Mutating a nanobody against a polymerase beta nucleotidyltransferase domain

The target is a polymerase beta nucleotidyltransferase domain-containing protein from the Cyanobacteriota/Melainabacteria group.

Target sequence: MTEISKENLLNQIKVFFELKANQYGIALAFLYGSWARGIPRPDSDVDLAVVFSRKTKTLSNEQIFDAIGALTIDLTRTIKKEVNIIPILADFKKPMLYYNAIVLGQPVYIESTDDYARFFVAAIFQMEDFSIFGTKWQLQAAAKNLEGIKKHDRI

Starting nanobody, numbered sequentially along the chain: QVQLQESGGGLVQAGGSLRLTCALSERSSNIYLMGWFRQPPGKEREFVASLRWGGSRTHYTDSVKGRFTISRDNAENTLYLQMNSLKTEDTAVYYCAALTINRDTGSMRLGYWGQGTQVTVSS

Predicted complex (target, then binder):
């Protein structure tokens, strides 16, 4: 069940990043999802999102994924819970996901408060753009679903 | 869903060799790394070796470098761990595991685990 409280989990994650963030090139890290909201199930993964340091902004996607993989293995061993770690990529193509991590989530590591502020603002602006286009897409998807239901019911 | 099945464990004298096999039940494009982990008696599970599933890059924990070799057979969808010059300290339950990636989000987790195979090294 709740073998470890949210506060204890947060402390473990914060200590981990304080010791390891430079090694992995991490500039920001966020706890989000059910643990951040305080409603985890006993087997809930610990959802984390990371931003890599500006000094690594020329890294390839392969290098980023290698770092995320190594980080996932190390952190899973350290906190003894399954973790699910995403990179926050520069193209911001997942604005709702990134908003949930950066704005609605809880920071667990901040190398620079300037970087945190920049990403916080970027997440809000990108979510506003996504909301405009997302609403139109949602209406189109609903219309498609209604059309599909009518075709299925004819059988 | 991918299932992992280890085999090849057993009892062996120090200095001996064993080859562990991990059979994957199906091919999966969401596997980024395959790895071996072990849990010694009364200790926490620890990393042993990993192999990049779409490539050849490997990594080993220091205590097994030069003695253990991780490899794969893509035709048979199988991961191996060749363990040479075994020591009593290598006694553990050995697990294979898959680090999975959601390529849409970049999310990674240790998504698949085998049930483990016992390796016992006697002096």
């Amino acid at each position: 069940m709740t073998e470890i409280s949210k506060e204890n989990l947060l402390n473990q994650i914060k200590v981990f990043f304080e010791l390891k963030a430079n090694q992995y090139g991490i500039a920001l890290a966020f706890l989000y999802g059910s643990w951040a909201r305080g409603i985890p199930r006993p087997d809930s993964d610990v959802d984390l999102a990371v931003v890599f340091s500006r000094k690594t902004k020329t890294l390839s996607n392969e290098q980023i994924f290698d770092a995320i993989g190594a980080l996932t293995i190390d952190l899973t061993r350290t906190i003894k819970k399954e973790v699910n770690i995403i990179p926050i990529l520069a193209d911001f193509k997942k604005p709702m996901l990134y908003y949930n991590a950066i704005v609605l989530g809880q920071p667990v590591y901040i190398e620079s408060t300037d970087d945190y502020a920049r990403f916080f603002v970027a997440a809000i602006f990108q979510m506003e753009d996504f909301s405009i286009f997302g609403t139109k897409w949602q209406l189109q998807a609903a219309a498609k679903n209604l059309e599909g239901i009518k075709k299925h019911d004819r059988i | 869903q991918v299932q992992l099945q280890e085999s090849g464990g057993g009892l062996v004298q120090a200095g001996g060799s064993l080859r562990l096999t991990c059979a994957l039940s199906e091919r999966s494009s969401n596997i980024y790394l395959m790895g071996w982990f072990r849990q010694p008696p009364g200790k926490e599970r620890e990393f042993v070796a990993s192999l990049r599933w779409g490539g050849s890059r490997t990594h080993y924990t220091d205590s097994v470098k030069g003695r253990f070799t991780i490899s794969r057979d893509n035709a048979e969808n199988t991961l191996y761990l060749q363990m040479n010059s075994l020591k009593t300290e290598d006694t553990a339950v050995y697990y294979c595991a898959a680090l999975t990636i959601n390529r849409d989000t970049g999310s990674m987790r240790l998504g698949y685990w085998g049930q483990g195979t016992q390796v016992t090294v006697s002096s």

All structures and binding effects described here were computed, and none was measured.

Design 1. M108→F, in the nanobody's CDR3, greatly reduced predicted binding. M108 had rested against F65 and I68 on a target helix, while its backbone hydrogen-bonded to the backbone of I85 on a target strand. The mutant could not be placed reliably on the target. Phenylalanine is also hydrophobic but is bulkier and stiffer, so the loop in this sequence may have been unable to accommodate it. The starting nanobody remained the parent sequence.

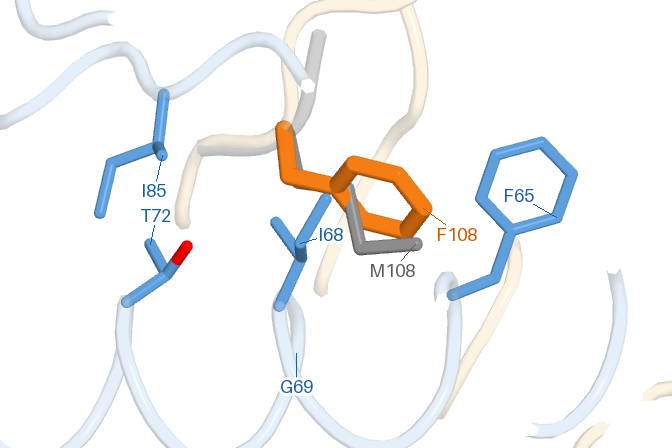
M108→F near target F65, I68, G69, T72 and I85, with the old side chain in gray, the new one in orange and target residues in blue. In every panel, a dashed line is a polar contact in that particular model; the discussion ignores those that don't recur across predictions.

Design 2. With L110→V, also in CDR3, the nanobody was predicted to bind much more weakly. L110 had leaned on T76 of the target helix, and no dependable complex emerged with valine. Valine is shorter and branches closer to the backbone, so it probably lacked the reach for that contact.

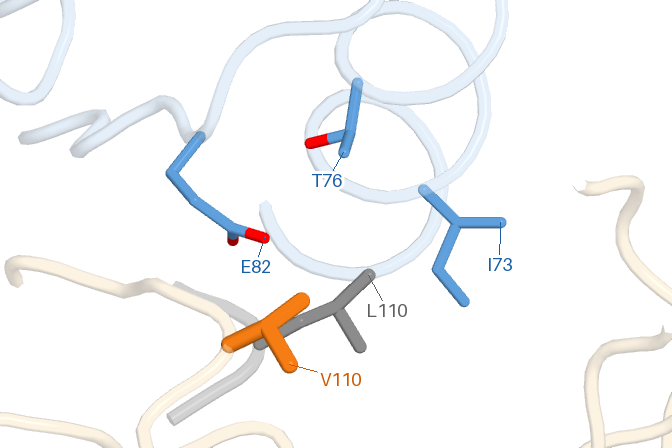
L110→V with target I73, T76 and E82.

Design 3. L99→Y caused a large decrease in predicted affinity. This CDR3 leucine had lain over the target's G69 and T72, and the mutant's position was uncertain. A glycine leaves a shallow hollow on a helix where a partner can sit close, and the long tyrosine ring may have been too large for it.

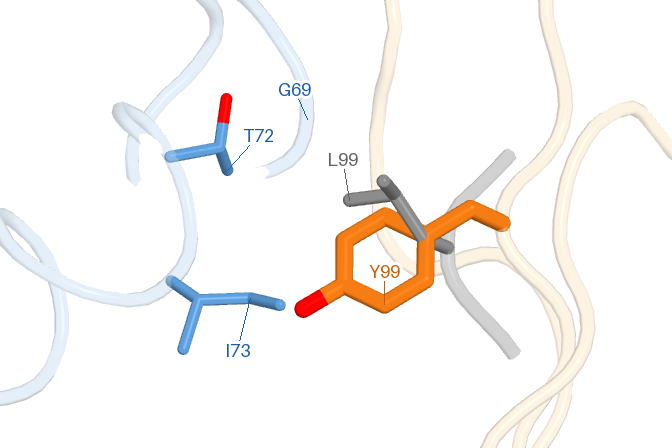
L99→Y with target G69, T72 and I73.

Design 4. G106→S in CDR3 was predicted to weaken binding. G106 had only grazed target F65, I68, I85, I86 and P87, and the serine version had no clear binding mode. Such light contacts explain little, though the loop may have needed glycine's small size or backbone freedom.

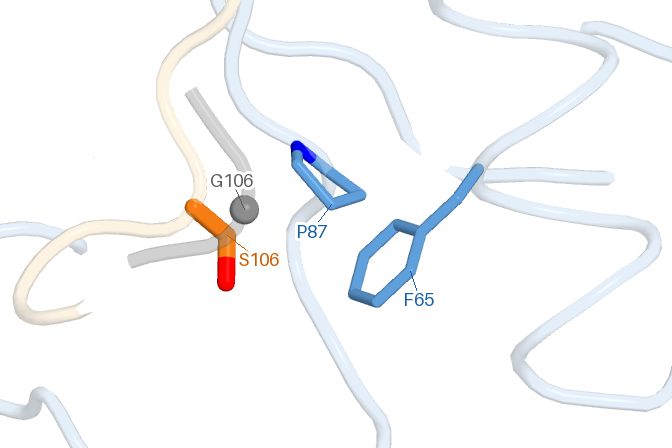
G106→S with target F65 and P87.

Design 5. After R52→Q in CDR2, predicted binding was sharply reduced. R52 had lain against the target's E62 and formed salt bridges with both E62 and D66, acidic residues one helical turn apart. The mutant gave no trustworthy complex. Glutamine can hydrogen-bond but is shorter and neutral, so losing the positive charge beside this pair was the likely cost.

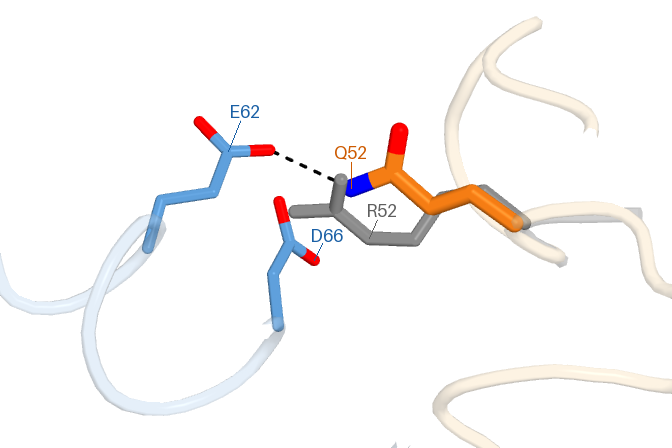
R52→Q with target E62 and D66.

Design 6. R109→N in CDR3 lowered predicted affinity substantially. The arginine had made a salt bridge with D45 in a target loop and rested on N84 in the strand. Where the mutant sat was unresolved, but asparagine has no charge to offer D45, which plausibly accounted for the loss.

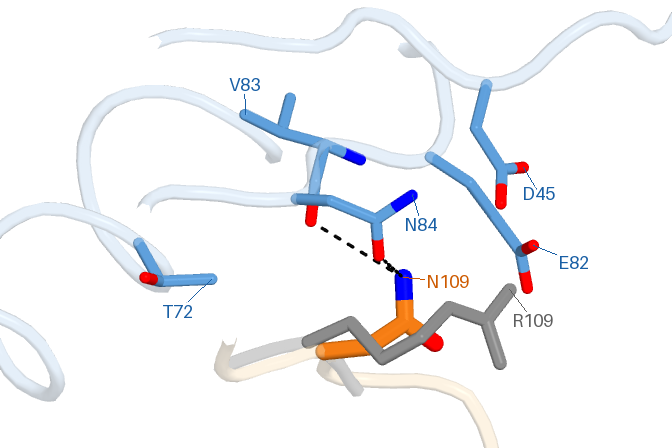
R109→N with target D45, T72, E82, V83 and N84.

Design 7. Y32→R, in CDR1, was predicted to weaken binding greatly. Y32 had pressed against target F65 and D66 and hydrogen-bonded to D66. Arginine could in principle pair with that aspartate, yet no convincing complex formed. A flexible charged chain was perhaps a poor substitute for a ring that both covered F65 and held a hydroxyl in place.

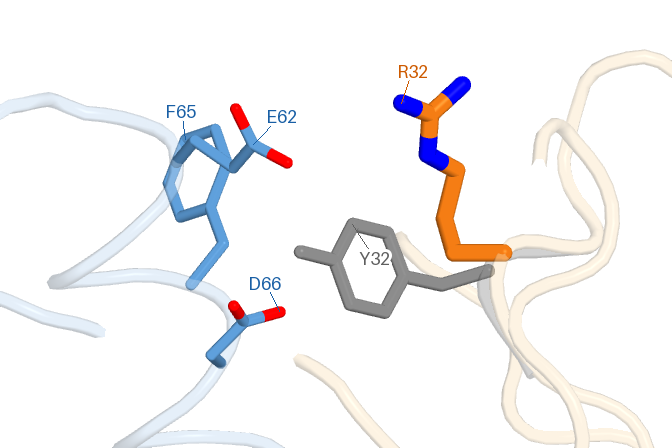
Y32→R, laid onto the earlier design's pose, with target E62, F65 and D66.

Design 8. S107→A in CDR3 improved predicted binding. The serine had hydrogen-bonded to the target's N84, whereas alanine only brushed N84, I85 and I86. The contacts therefore did not explain the gain. Possibly that hydrogen bond barely repaid the cost of taking a hydroxyl out of water, or alanine better suited the loop's shape beside the strand. This design became the parent sequence.

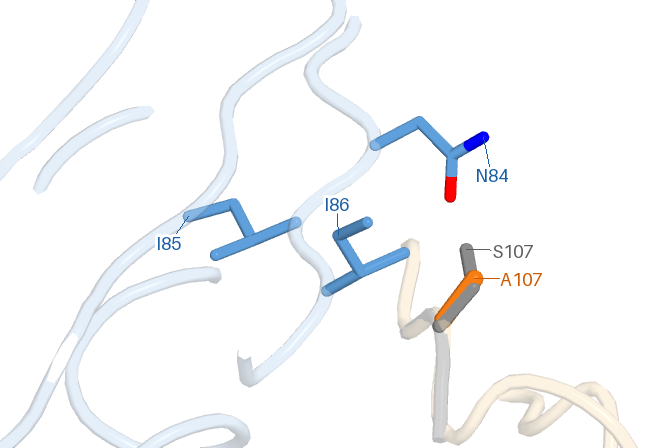
S107→A with target N84, I85 and I86.

Design 9. Adding Y32→F to the new parent sequence produced a steep fall in predicted affinity. Y32 had still been touching target F65 and hydrogen-bonding to D66, and the mutant could not be positioned with confidence. Phenylalanine lacks only the hydroxyl, which suggested that the bond to D66 mattered. Taken with design 7, this position appeared to need both the ring and its polar tip.

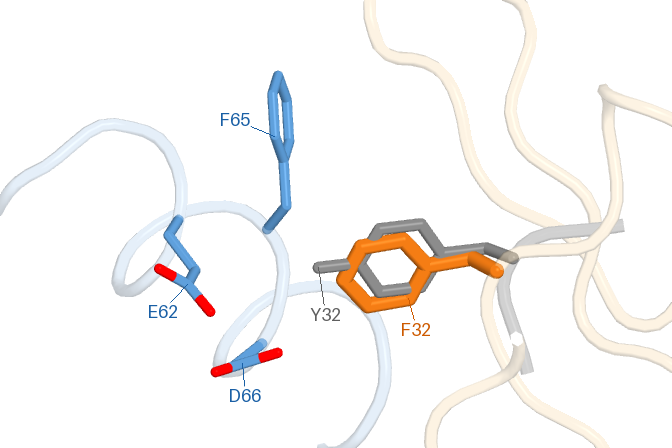
Y32→F with target E62, F65 and D66.

Design 10. R109→N, now tested alongside A107, was predicted to bind far more weakly than the parent sequence. In place of the salt bridge to target D45, asparagine hydrogen-bonded to N84 and to the backbone of V83. Elsewhere, the nanobody's D104 traded its salt bridge with target K94 for a backbone hydrogen bond. Nanobody R52 also stopped packing against E62, and L110 lost its contact with T76. The new hydrogen bonds apparently could not make up for two lost salt bridges and looser packing.

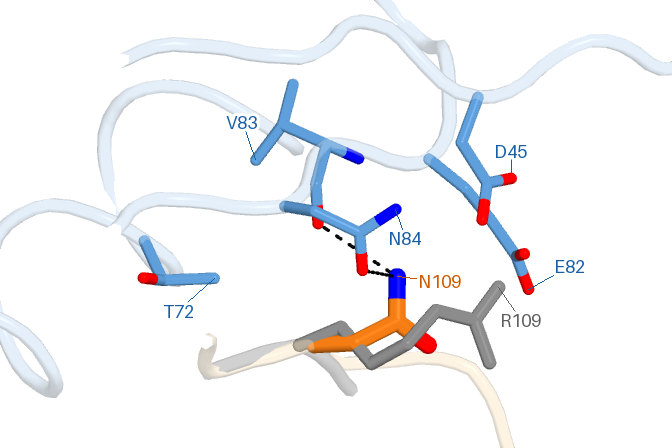
R109→N in the A107 background, with target D45, T72, E82, V83 and N84.

Design 11. Predicted binding was greatly reduced by T105→S in CDR3. T105 had sat against the target's helical L97, and the serine mutant had no reliable placement. Serine keeps the hydroxyl but drops a methyl group, which may have supplied the hydrophobic contact or helped shape the loop.

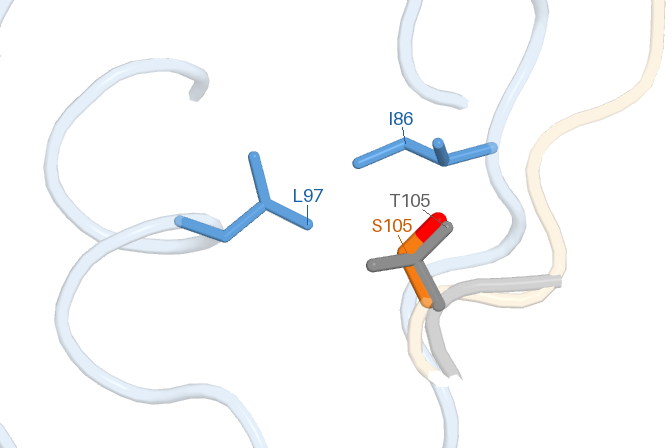
T105→S with target I86 and L97.

Design 12. R109→Y was predicted to weaken binding by a wide margin. It removed the arginine that had paired with target D45, and left the complex poorly defined. A large neutral residue had now fared as badly as a small one, pointing to charge as the likely requirement.

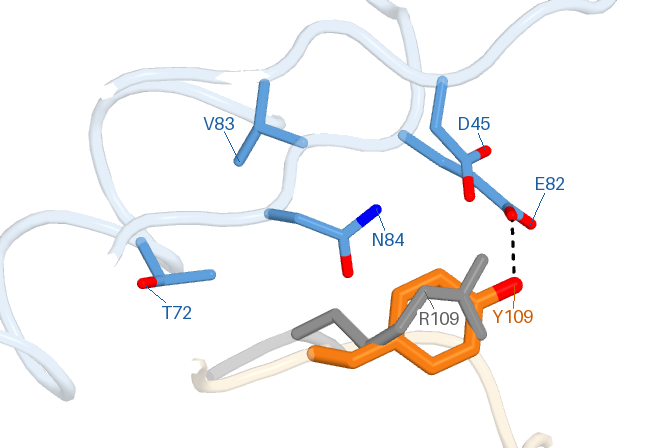
R109→Y with target D45, T72, E82, V83 and N84.

Design 13. With M108→F added to the A107 parent sequence, predicted affinity increased. Like methionine, phenylalanine lay against target F65 and I68 and kept the backbone hydrogen bond to I85, but it also reached G69. The broader ring seemed to cover this hydrophobic patch more fully, although the salt bridge between nanobody D104 and target K94 was lost. This design differed from design 1 only at position 107, so the mutation's predicted effect depended on its neighbor. Alanine may have let the loop settle so that the ring fitted. The double mutant became the parent sequence.

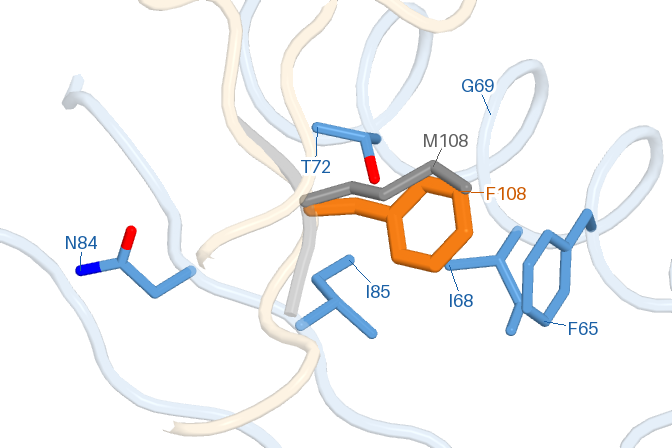
M108→F in the A107 background, with target F65, I68, G69, T72, N84 and I85.

Design 14. G106→A brought a large drop in predicted affinity. The glycine had made only glancing contact with target I85, I86 and P87, and the mutant gave no credible complex. Since serine had also reduced predicted binding, even a small side chain probably crowded the target or disturbed the loop's backbone.

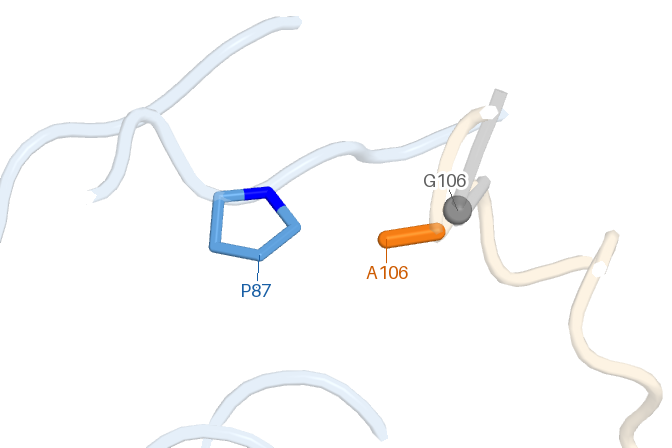
G106→A with target P87.

Design 15. I101→V in CDR3 reduced predicted binding. I101 had rested on target F65, while valine, one carbon shorter, kept no consistent contact with the target. Nanobody R109 gained packing against N84, but that apparently did not offset the gap left at F65. The parent sequence was kept.

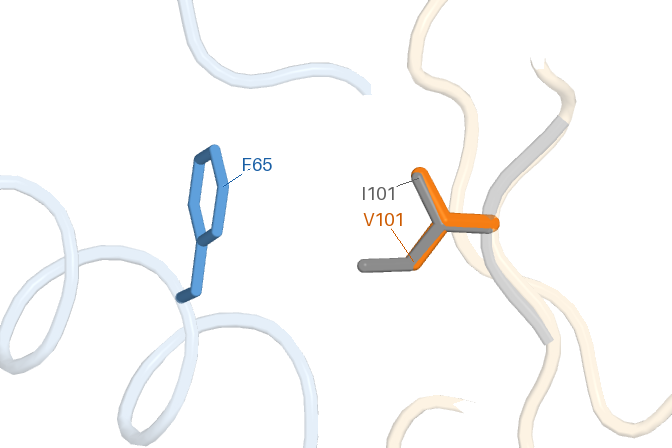
I101→V with target F65.

The best sequence overall was design 13, carrying S107→A and M108→F. It was predicted to bind much more tightly than the starting nanobody, with moderate confidence in the modelled interface.

Final sequence: QVQLQESGGGLVQAGGSLRLTCALSERSSNIYLMGWFRQPPGKEREFVASLRWGGSRTHYTDSVKGRFTISRDNAENTLYLQMNSLKTEDTAVYYCAALTINRDTGAFRLGYWGQGTQVTVSS

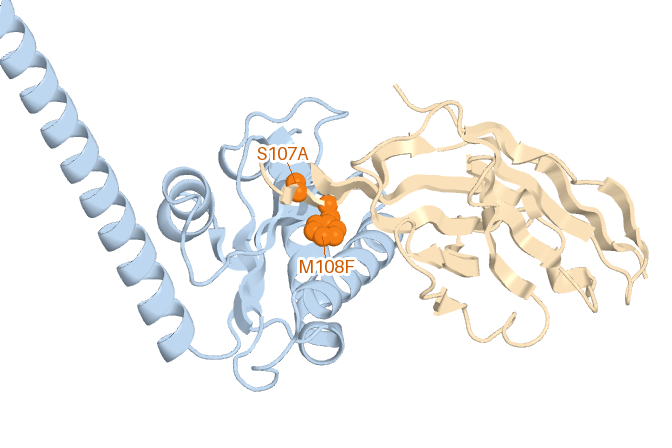
The whole final complex, with the target in pale blue, the nanobody in pale orange and the side chains that differ from the start as orange spheres.

For this target, the predictions favor close hydrophobic coverage of the helix from F65 to T76. On the nanobody, that means isoleucine at 101 against F65, leucine at 99 over G69 and T72, and leucine at 110 against I73 and T76. Phenylalanine at 108 covers F65, I68 and G69 while its backbone pairs with I85, but it was favored only with alanine at 107. The framework residues F37 and F47 also contact target I73, though neither was varied.

Around that patch, the predictions favor matched charges and hydrogen bonds: nanobody R52 for target E62 and D66, R109 for D45, and Y32 for its ring on F65 and its hydroxyl on D66. Nanobody R57 and E44 add untested salt bridges to D66 and K80, respectively. Within CDR3, glycine at 106 and threonine at 105 are best kept. The predictions argue against neutralizing R52 or R109, replacing Y32, shortening the side chains at 101, 105 or 110, putting tyrosine at 99, or adding a side chain at 106.